User: The target is acyl carrier protein from Pseudomonas: MDNVEERLNKVIAEQLGIEEADVITTANFETDLSADDLDITEIVISAERVFGITLDGDQVENVKTVNDLLVLVREKSPK

The starting binder is this nanobody: QVQLQESGGGLVQAGGSLRLSCAASGSISSFSLMGWYRQAPGKQREFVAISVDDRILYAGSVKGRFTISRDNAKNTVYLQMNSLEPEDTAVYYCNVKINGQYYWGQGTQVTVSA

Predicted starting complex, target first:
């Protein structure tokens, strides 16, 4: 697990009130982690702050799994 | 103690415009928009626009056509919807934070006819 993945899992775990170990990369936010629309919105806001990135609405619209968000964060983050 | 009222929906022909309002009343010490959402028949609710700090993140399907504005004196936020398409037909909901707590509007029907 690299630094980006570890940091993102922490953001998700804090918002959802679950353990970091329970944030499985293949998990679906809605069906596996029981995130509602507000949870997902807050996760996006927190990720933008933590990683210093800006996400577009069409990108957020397509986020279904933890991996979907992780890919976006990696693409938008400076190396 | 606080109340939230949506308005401005209705029937409009394709290419038309509507402006939705989401107004808070009662004992209000703070009021901010979290987002606008919509739910079409047989579909799950989806975001239309969400507030991210000092900017608005619009869904790709509405970007360039929908705009948020606000009247802070009236504790009211608006969704201006231009160039409406039949695919925009849905019940629209505002989600707001009033006095530190989250509220959903009651929903307002928007119907766009071909």
């Amino acid at each position: 697990m690299d630094n980006v993945e570890e940091r993102l899992n922490k953001v998700i775990a804090e918002q959802l009130g679950i353990e970091e170990a329970d944030v499985i990369t293949t998990a679906n936010f809605e069906t596996d982690l029981s995130a509602d629309d507000l949870d997902i919105t807050e996760i996006v806001i927190s990720a933008e702050r933590v990683f210093g990135i800006t996400l577009d609405g069409d990108q957020v619209e397509n986020v279904k799994t933890v991996n979907d968000l992780l890919v976006l964060v990696r693409e938008k983050s400076p190396k | 103690q606080v109340q939230l009222q949506e308005s401005g929906g209705g029937l409009v022909q394709a290419g038309g415009s509507l402006r939705l309002s989401c107004a808070a009343s009662g004992s209000i010490s703070s009021f901010s928009l979290m987002g606008w959402y919509r739910q079409a028949p047989g579909k799950q609710r989806e975001f239309v626009a969400i507030s991210v700090d000092d900017r608005i993140l619009y869904a790709g399907s509405v970007k360039g056509r929908f705009t948020i504005s606000r009247d802070n004196a009236k504790n009211t936020v608006y969704l201006q919807m231009n160039s409406l398409e039949p695919e925009d037909t849905a019940v629209y909901y505002c989600n707001v934070k009033i006095n530190g707590q989250y509220y959903w509007g009651q929903g307002t029907q928007v119907t766009v006819s071909a």

Where does it sit?

Expert: On a largely helical, acidic face, around target Leu38, Thr41, Glu42, Ile45 and Val60. Structures and outcomes here are a model's predictions, plausible but unmeasured. Numbering is sequential along each chain, without an antibody scheme. Mutated residues are always the binder's, and the partners they contact are the target's.

User: In CDR2, Asp53 forms a salt bridge with Arg49, and Tyr58 grazes Gly57 and Asp58. What about Asp53 to Arg with Tyr58 to Arg?

Expert: The design ranks worse, with no reliable pose. Arg53 may repel target Arg49.

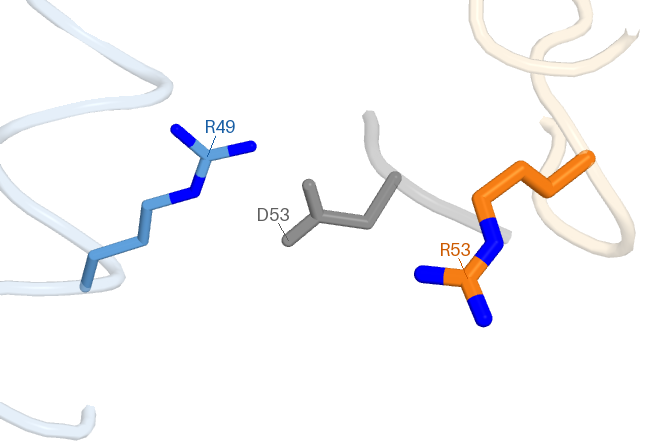
Asp53 to Arg overlaid on the parent's pose near target Arg49, with the old side chain gray, the new orange and the target blue. Each close-up shows one of several predicted models, with close polar atoms joined by dashes; the text counts only contacts that most of the models share.

User: Arg55 pairs with Glu48, and Leu57 rests against Asp56, Gly57 and Val60. And Arg55 to Leu with Leu57 to Ile?

Expert: It comes out behind in the prediction, its placement uncertain. The lost charge pair or isoleucine's different branching could be responsible.

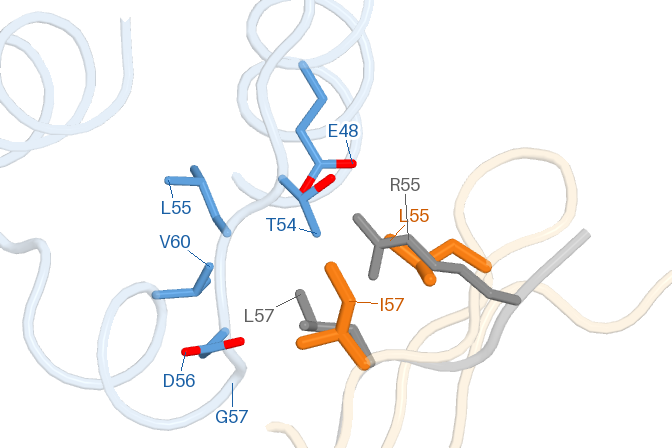
Arg55 to Leu and Leu57 to Ile on the parent's pose, near target Glu48 and Val60.

User: Ser51 brushes Ile45; Tyr102, in CDR3, touches Leu38 and hydrogen-bonds to Glu42. How about Ser51 to Thr and Tyr102 to Phe?

Expert: The predicted effect is negative, and no clear pose emerges. Phenylalanine lacks the hydroxyl for that bond, which may matter.

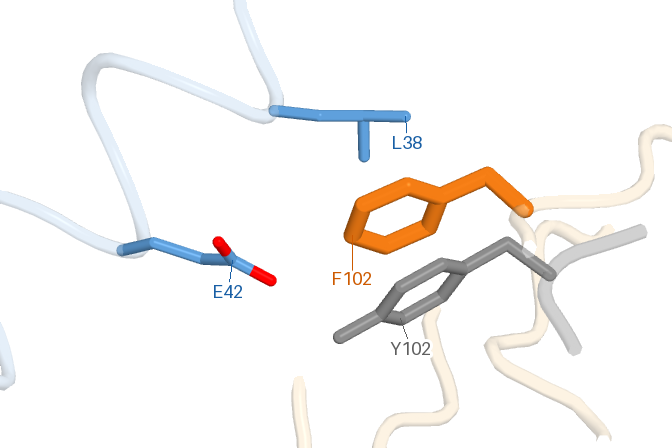
Tyr102 to Phe beside target Leu38 and Glu42.

User: Met34, in CDR1, skims Glu42. What of Met34 to Glu, Ser51 to Asp, Leu57 to His and Tyr102 to Leu?

Expert: This is a poorer predicted binder, without a dependable pose. Added acids probably suit this acidic face badly.

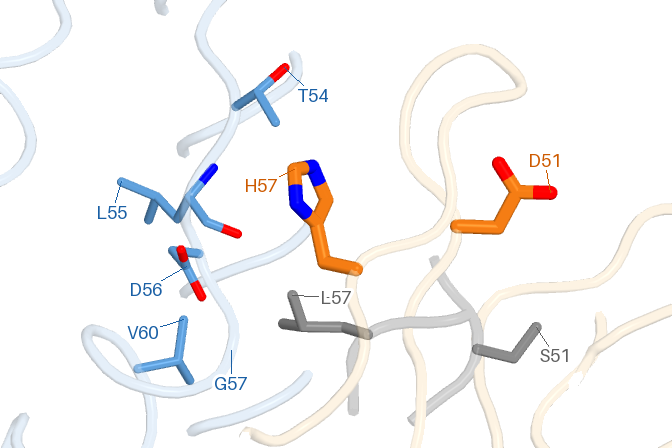
Leu57 to His and Ser51 to Asp, with target Asp56, Gly57 and Val60.

User: Ile50, in CDR2, lies against Thr41. And Ile50 to Tyr with Leu57 to Arg?

Expert: That ranks worse and cannot be placed reliably. Both mutations put polar groups where nonpolar packing may be preferred.

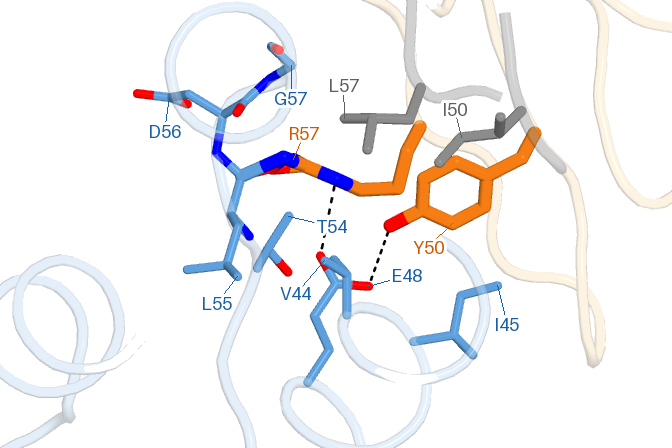
Ile50 to Tyr and Leu57 to Arg near target Val44, Ile45 and Glu48.

User: Ser30, in CDR1, has no stable partner. What about Ser30 to Asp, with Asp53 to Glu opposite Arg49?

Expert: The pair is predicted to be harmful, leaving the pose unresolved. Extra negative charge is a possible cause.

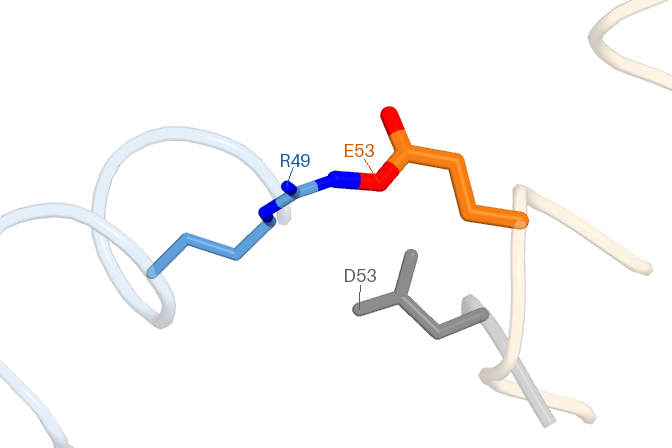
Asp53 to Glu beside target Arg49.

User: How do Ile50 to Arg and Arg55 to Lys fare, at the contacts with Thr41 and Glu48?

Expert: They come out behind, with no trustworthy predicted pose. Even on an acidic target, burying a charge at position 50 could be costly.

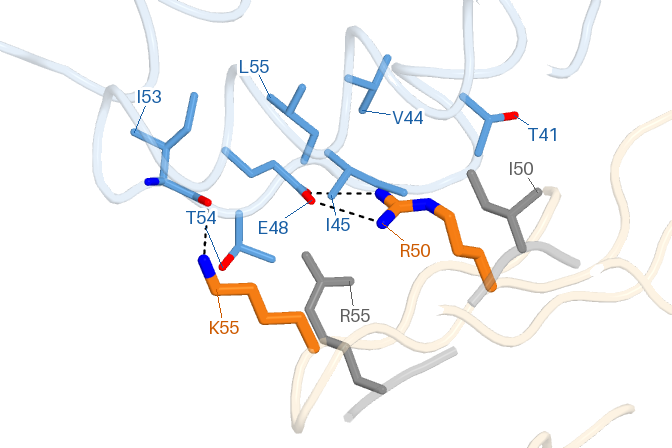
Ile50 to Arg and Arg55 to Lys near target Thr41 and Glu48.

User: Suppose Arg55 to Leu, opposite Glu48, accompanies Leu57 to Met, by Val60?

Expert: It ranks worse, and its docking is uncertain. Flexible methionine may fit less well, though the salt bridge is removed too.

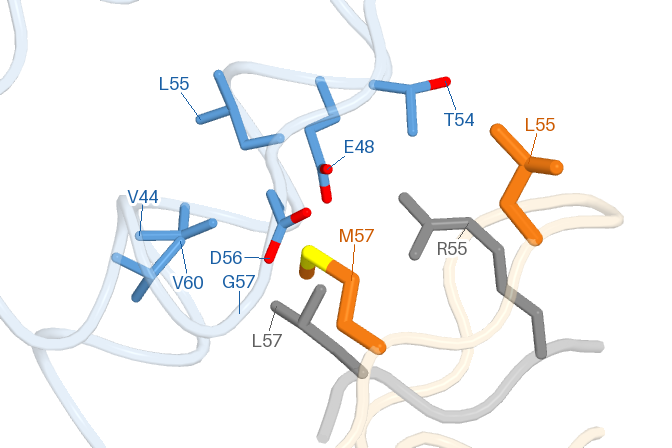
Arg55 to Leu and Leu57 to Met near target Glu48 and Val60.

User: And Asp53 to Trp, at the Arg49 bridge, with Tyr58 to Gln, beside Gly57 and Asp58?

Expert: It ranks about the same, so the starting design remains the parent. Trp53 finds no lasting partner, and Gln58 still only grazes its neighbours. Binder Tyr37, Ala59 and Lys97 gain contacts with Leu38, Glu61 and Glu42 respectively, perhaps offsetting the lost bridge.

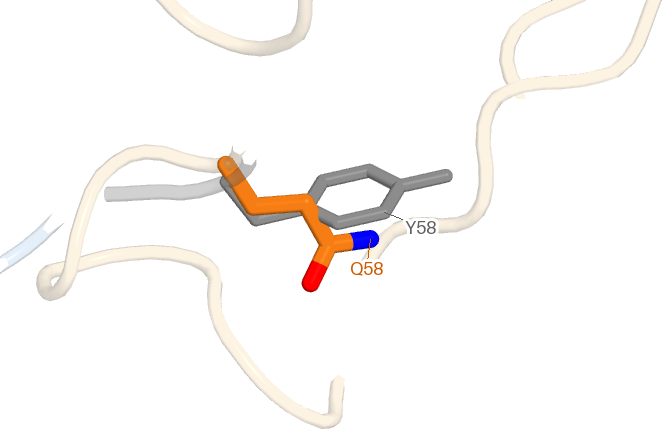
Tyr58 to Gln, with no target residue near enough to draw.

User: What about Ile50 to Ser, by Thr41, and Leu57 to Tyr, by Val60?

Expert: The predicted effect is negative, with no settled pose. Serine may be too small, or tyrosine too bulky.

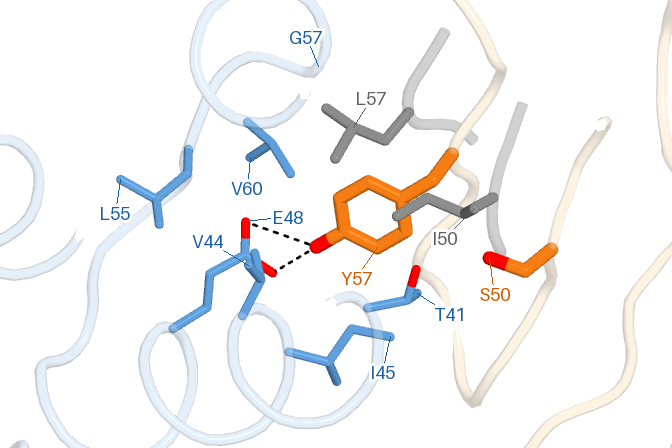
Ile50 to Ser and Leu57 to Tyr near target Thr41, Ile45 and Val60.

User: Val52, in CDR2, touches Ile45. What of Val52 to Tyr, with Tyr102 to His at Leu38 and Glu42?

Expert: This ranks far better and becomes the parent. Tyr52 keeps the Ile45 contact and adds packing and a hydrogen bond with Glu48, while His102 preserves the old contacts. Binder Lys97 now lies against Glu42, and binder Glu46 no longer sits near the like-charged Glu61. Broader contact plausibly helps, but neither mutation can take the credit alone.

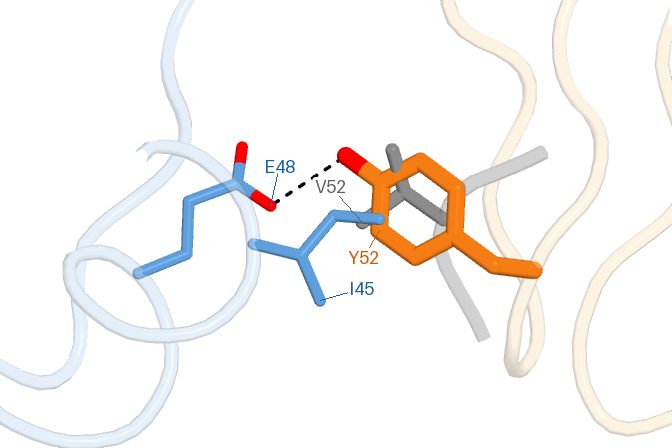
Val52 to Tyr beside target Ile45 and Glu48.

User: Lys97, in CDR3, also forms a salt bridge with Glu42. How about Lys97 to Leu with His102 back to Tyr?

Expert: That is a far poorer predicted binder. Leu97 loses steady contact, whereas Tyr102 still engages Leu38 and Glu42, so the missing bridge is the likelier cause.

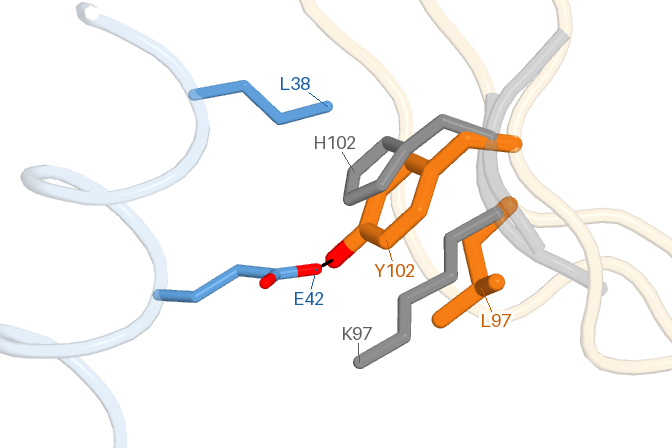
Lys97 to Leu and His102 to Tyr near target Leu38 and Glu42.

User: What about Ile50 to Asn, Tyr52 to Glu, Asp53 to Glu and His102 to Asp, whose partners include Thr41, Glu48, Arg49 and Glu42 respectively?

Expert: The design ranks far worse and lacks a credible pose. The new acids probably repel target Glu48 and Glu42.

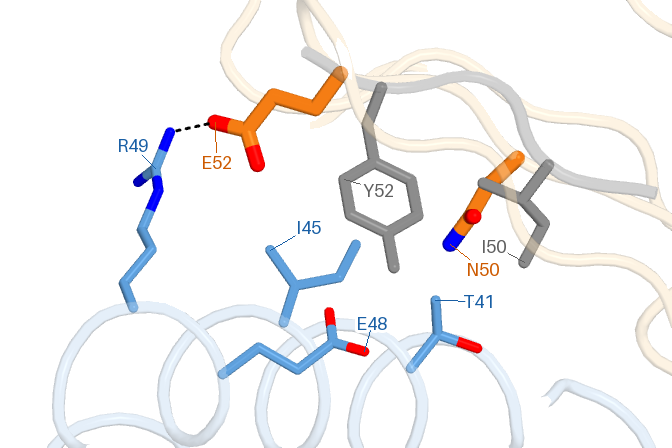
Ile50 to Asn and Tyr52 to Glu near target Thr41, Ile45 and Glu48.

User: Ala59, in CDR2, lightly touches Gly57 and Glu61. And Ala59 to Asn, with His102 to Arg at Leu38 and Glu42?

Expert: It comes out behind in the prediction. Yet Asn59 hydrogen-bonds to Glu61, and Arg102 keeps Leu38 while forming salt bridges with Asp36, Asp39 and Glu42. The contacts do not explain the result.

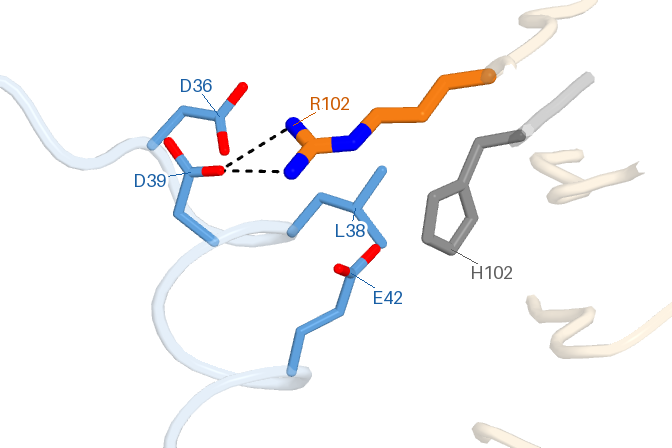
His102 to Arg among target Asp36, Leu38, Asp39 and Glu42.

User: Consider Ser51 to Lys, Tyr52 to Leu, Arg55 to Ser and Tyr58 to Ile. Tyr52 and Arg55 both engage Glu48, Arg55 also meets Thr54 and the Leu55 backbone, and the others touch little.

Expert: The predicted effect is positive, and all four carry forward. Leu52 sits against Ile45 and Arg49, Ser55 meets Ile45, and Lys51 and Ile58 make only glancing contact. Binder Leu33, Ile50 and Leu57 gain Glu42, Ile45 and Val44 respectively, although framework contacts with Asp37 and Glu30 go. Closer packing on the helix may outweigh the lost polar bonds.

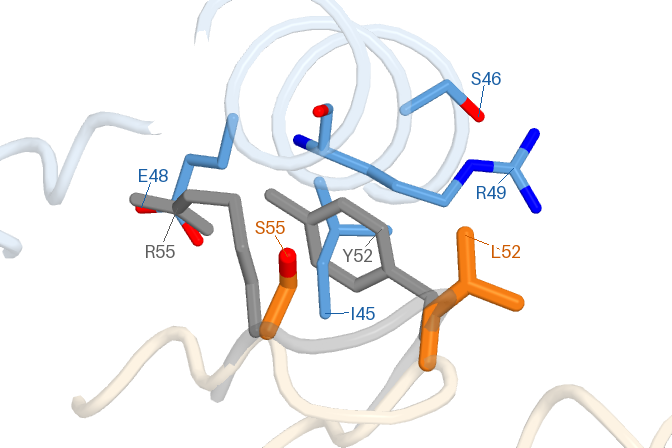
Tyr52 to Leu and Arg55 to Ser near target Ile45, Glu48 and Arg49, with the old binder overlaid on the new pose.

User: With CDR1's Leu33 on Glu42 and Ile50 on Ile45, what do Leu33 to Phe and Ile50 to Phe do?

Expert: Together they are predicted to be helpful, giving a new parent. Phe33 spans Leu38, Glu42 and Ile45, Phe50 rests on Thr41, and binder Tyr37 gains hydrogen bonds to the backbone of Asp37 and Leu38. The rings probably fill the interface more fully.

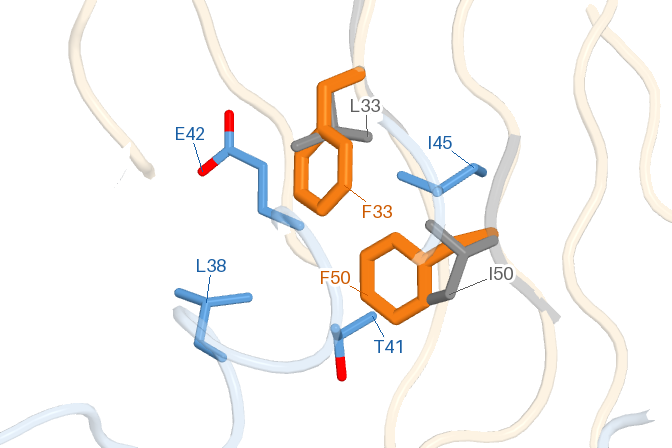
Leu33 to Phe and Ile50 to Phe with target Leu38, Thr41, Glu42 and Ile45.

User: Leu57 now nestles among Val44, Ile45, Glu48 and Val60. What about Leu57 to Arg, with Phe50 to Trp at Thr41?

Expert: It falls far behind in the prediction, with no reliable pose. Arginine may suit that mostly nonpolar patch poorly, and tryptophan may crowd the interface.

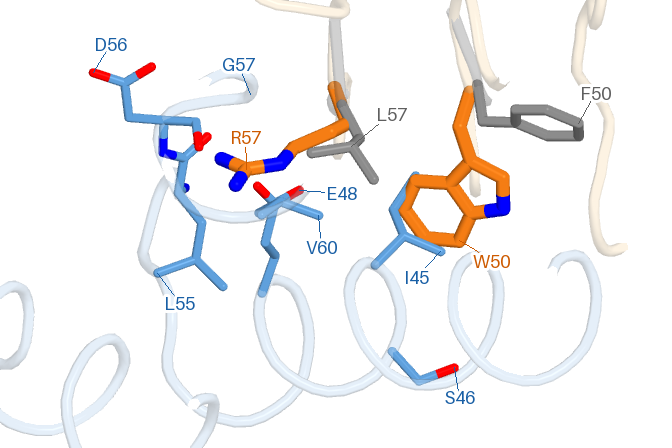
Phe50 to Trp and Leu57 to Arg on the parent's pose, near target Ile45, Glu48 and Val60.

User: Ser55 now touches Arg49 and hydrogen-bonds to its backbone; Ile56 skims Ile45, Glu48 and Thr54. And Ser55 to Trp with Ile56 to Tyr?

Expert: The predicted effect is strongly negative, and placement is uncertain. Two large rings may keep CDR2 from approaching the helix.

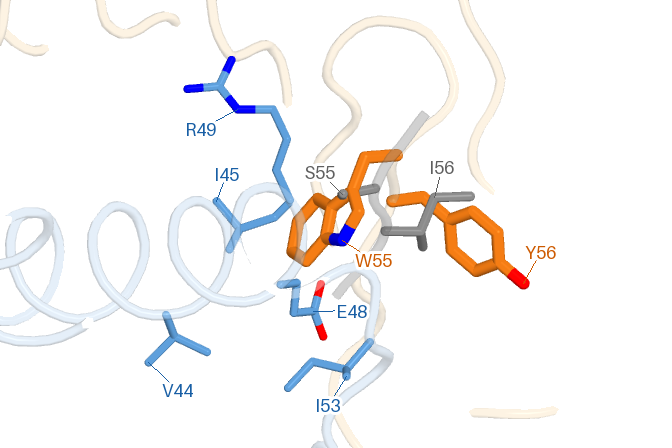
Ser55 to Trp and Ile56 to Tyr on the parent's pose, near target Ile45, Glu48 and Arg49.

User: Asn95, in CDR3, contacts Leu38. How about Asn95 to Asp, with Ser55 to Gln at Arg49?

Expert: It ranks far worse. Gln55 lies against Ile45, Glu48 and Arg49 but lacks the backbone bond. Asp95 hardly reaches Leu38, and binder Phe33 and His102 lose it. Either loss could contribute.

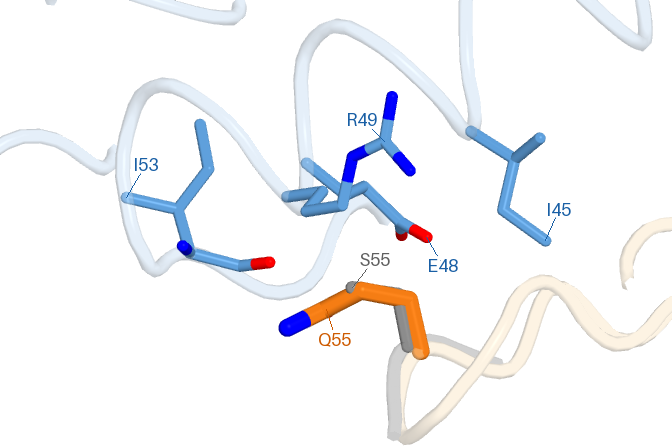
Ser55 to Gln beside target Ile45, Glu48 and Arg49.

User: Which design is best overall?

Expert: The one carrying Phe33, Phe50, Lys51, Leu52, Ser55, Ile58 and His102. It ranks far better than the start, with a confidently predicted interface: QVQLQESGGGLVQAGGSLRLSCAASGSISSFSFMGWYRQAPGKQREFVAFKLDDSILIAGSVKGRFTISRDNAKNTVYLQMNSLEPEDTAVYYCNVKINGQHYWGQGTQVTVSA

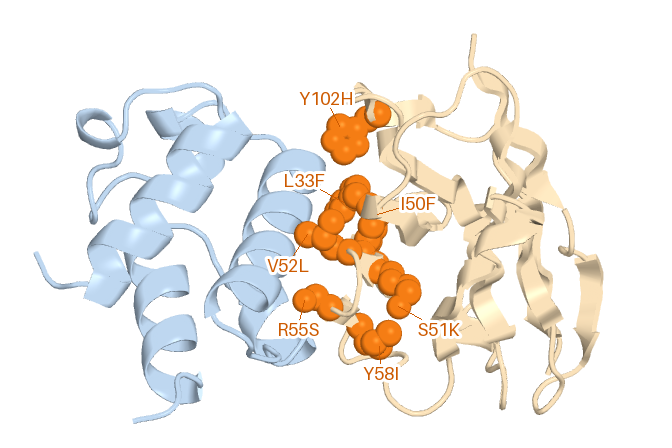
The final complex, with the target pale blue, the binder pale orange and the changed side chains as orange spheres.

User: What does this target want from a binder?

Expert: The predictions favor nonpolar packing along its helix: aromatic Phe33 and Phe50 over target Leu38, Thr41 and Ile45, Leu52 against Ile45, and Leu57 by Val44 and Val60. The framework contributes too, with Tyr37 bonding to Thr41, Arg45 pairing with Asp37, Phe47 on Val60 and Trp104 on Leu38.

Around that core they favor well-placed polar groups: Lys97 and His102 at Glu42, and a small hydrogen-bonding residue at 55 for the Arg49 backbone. Binder Asp53 pairs with Arg49 but appears replaceable in at least one setting.

They disfavor added acids, polar or oversized residues at 50, replacing Leu57 or Lys97, and enlarging Ser55 in the final pose. Extra salt bridges do not guarantee a better rank. Since every design changes several residues, these preferences for single positions remain inferences.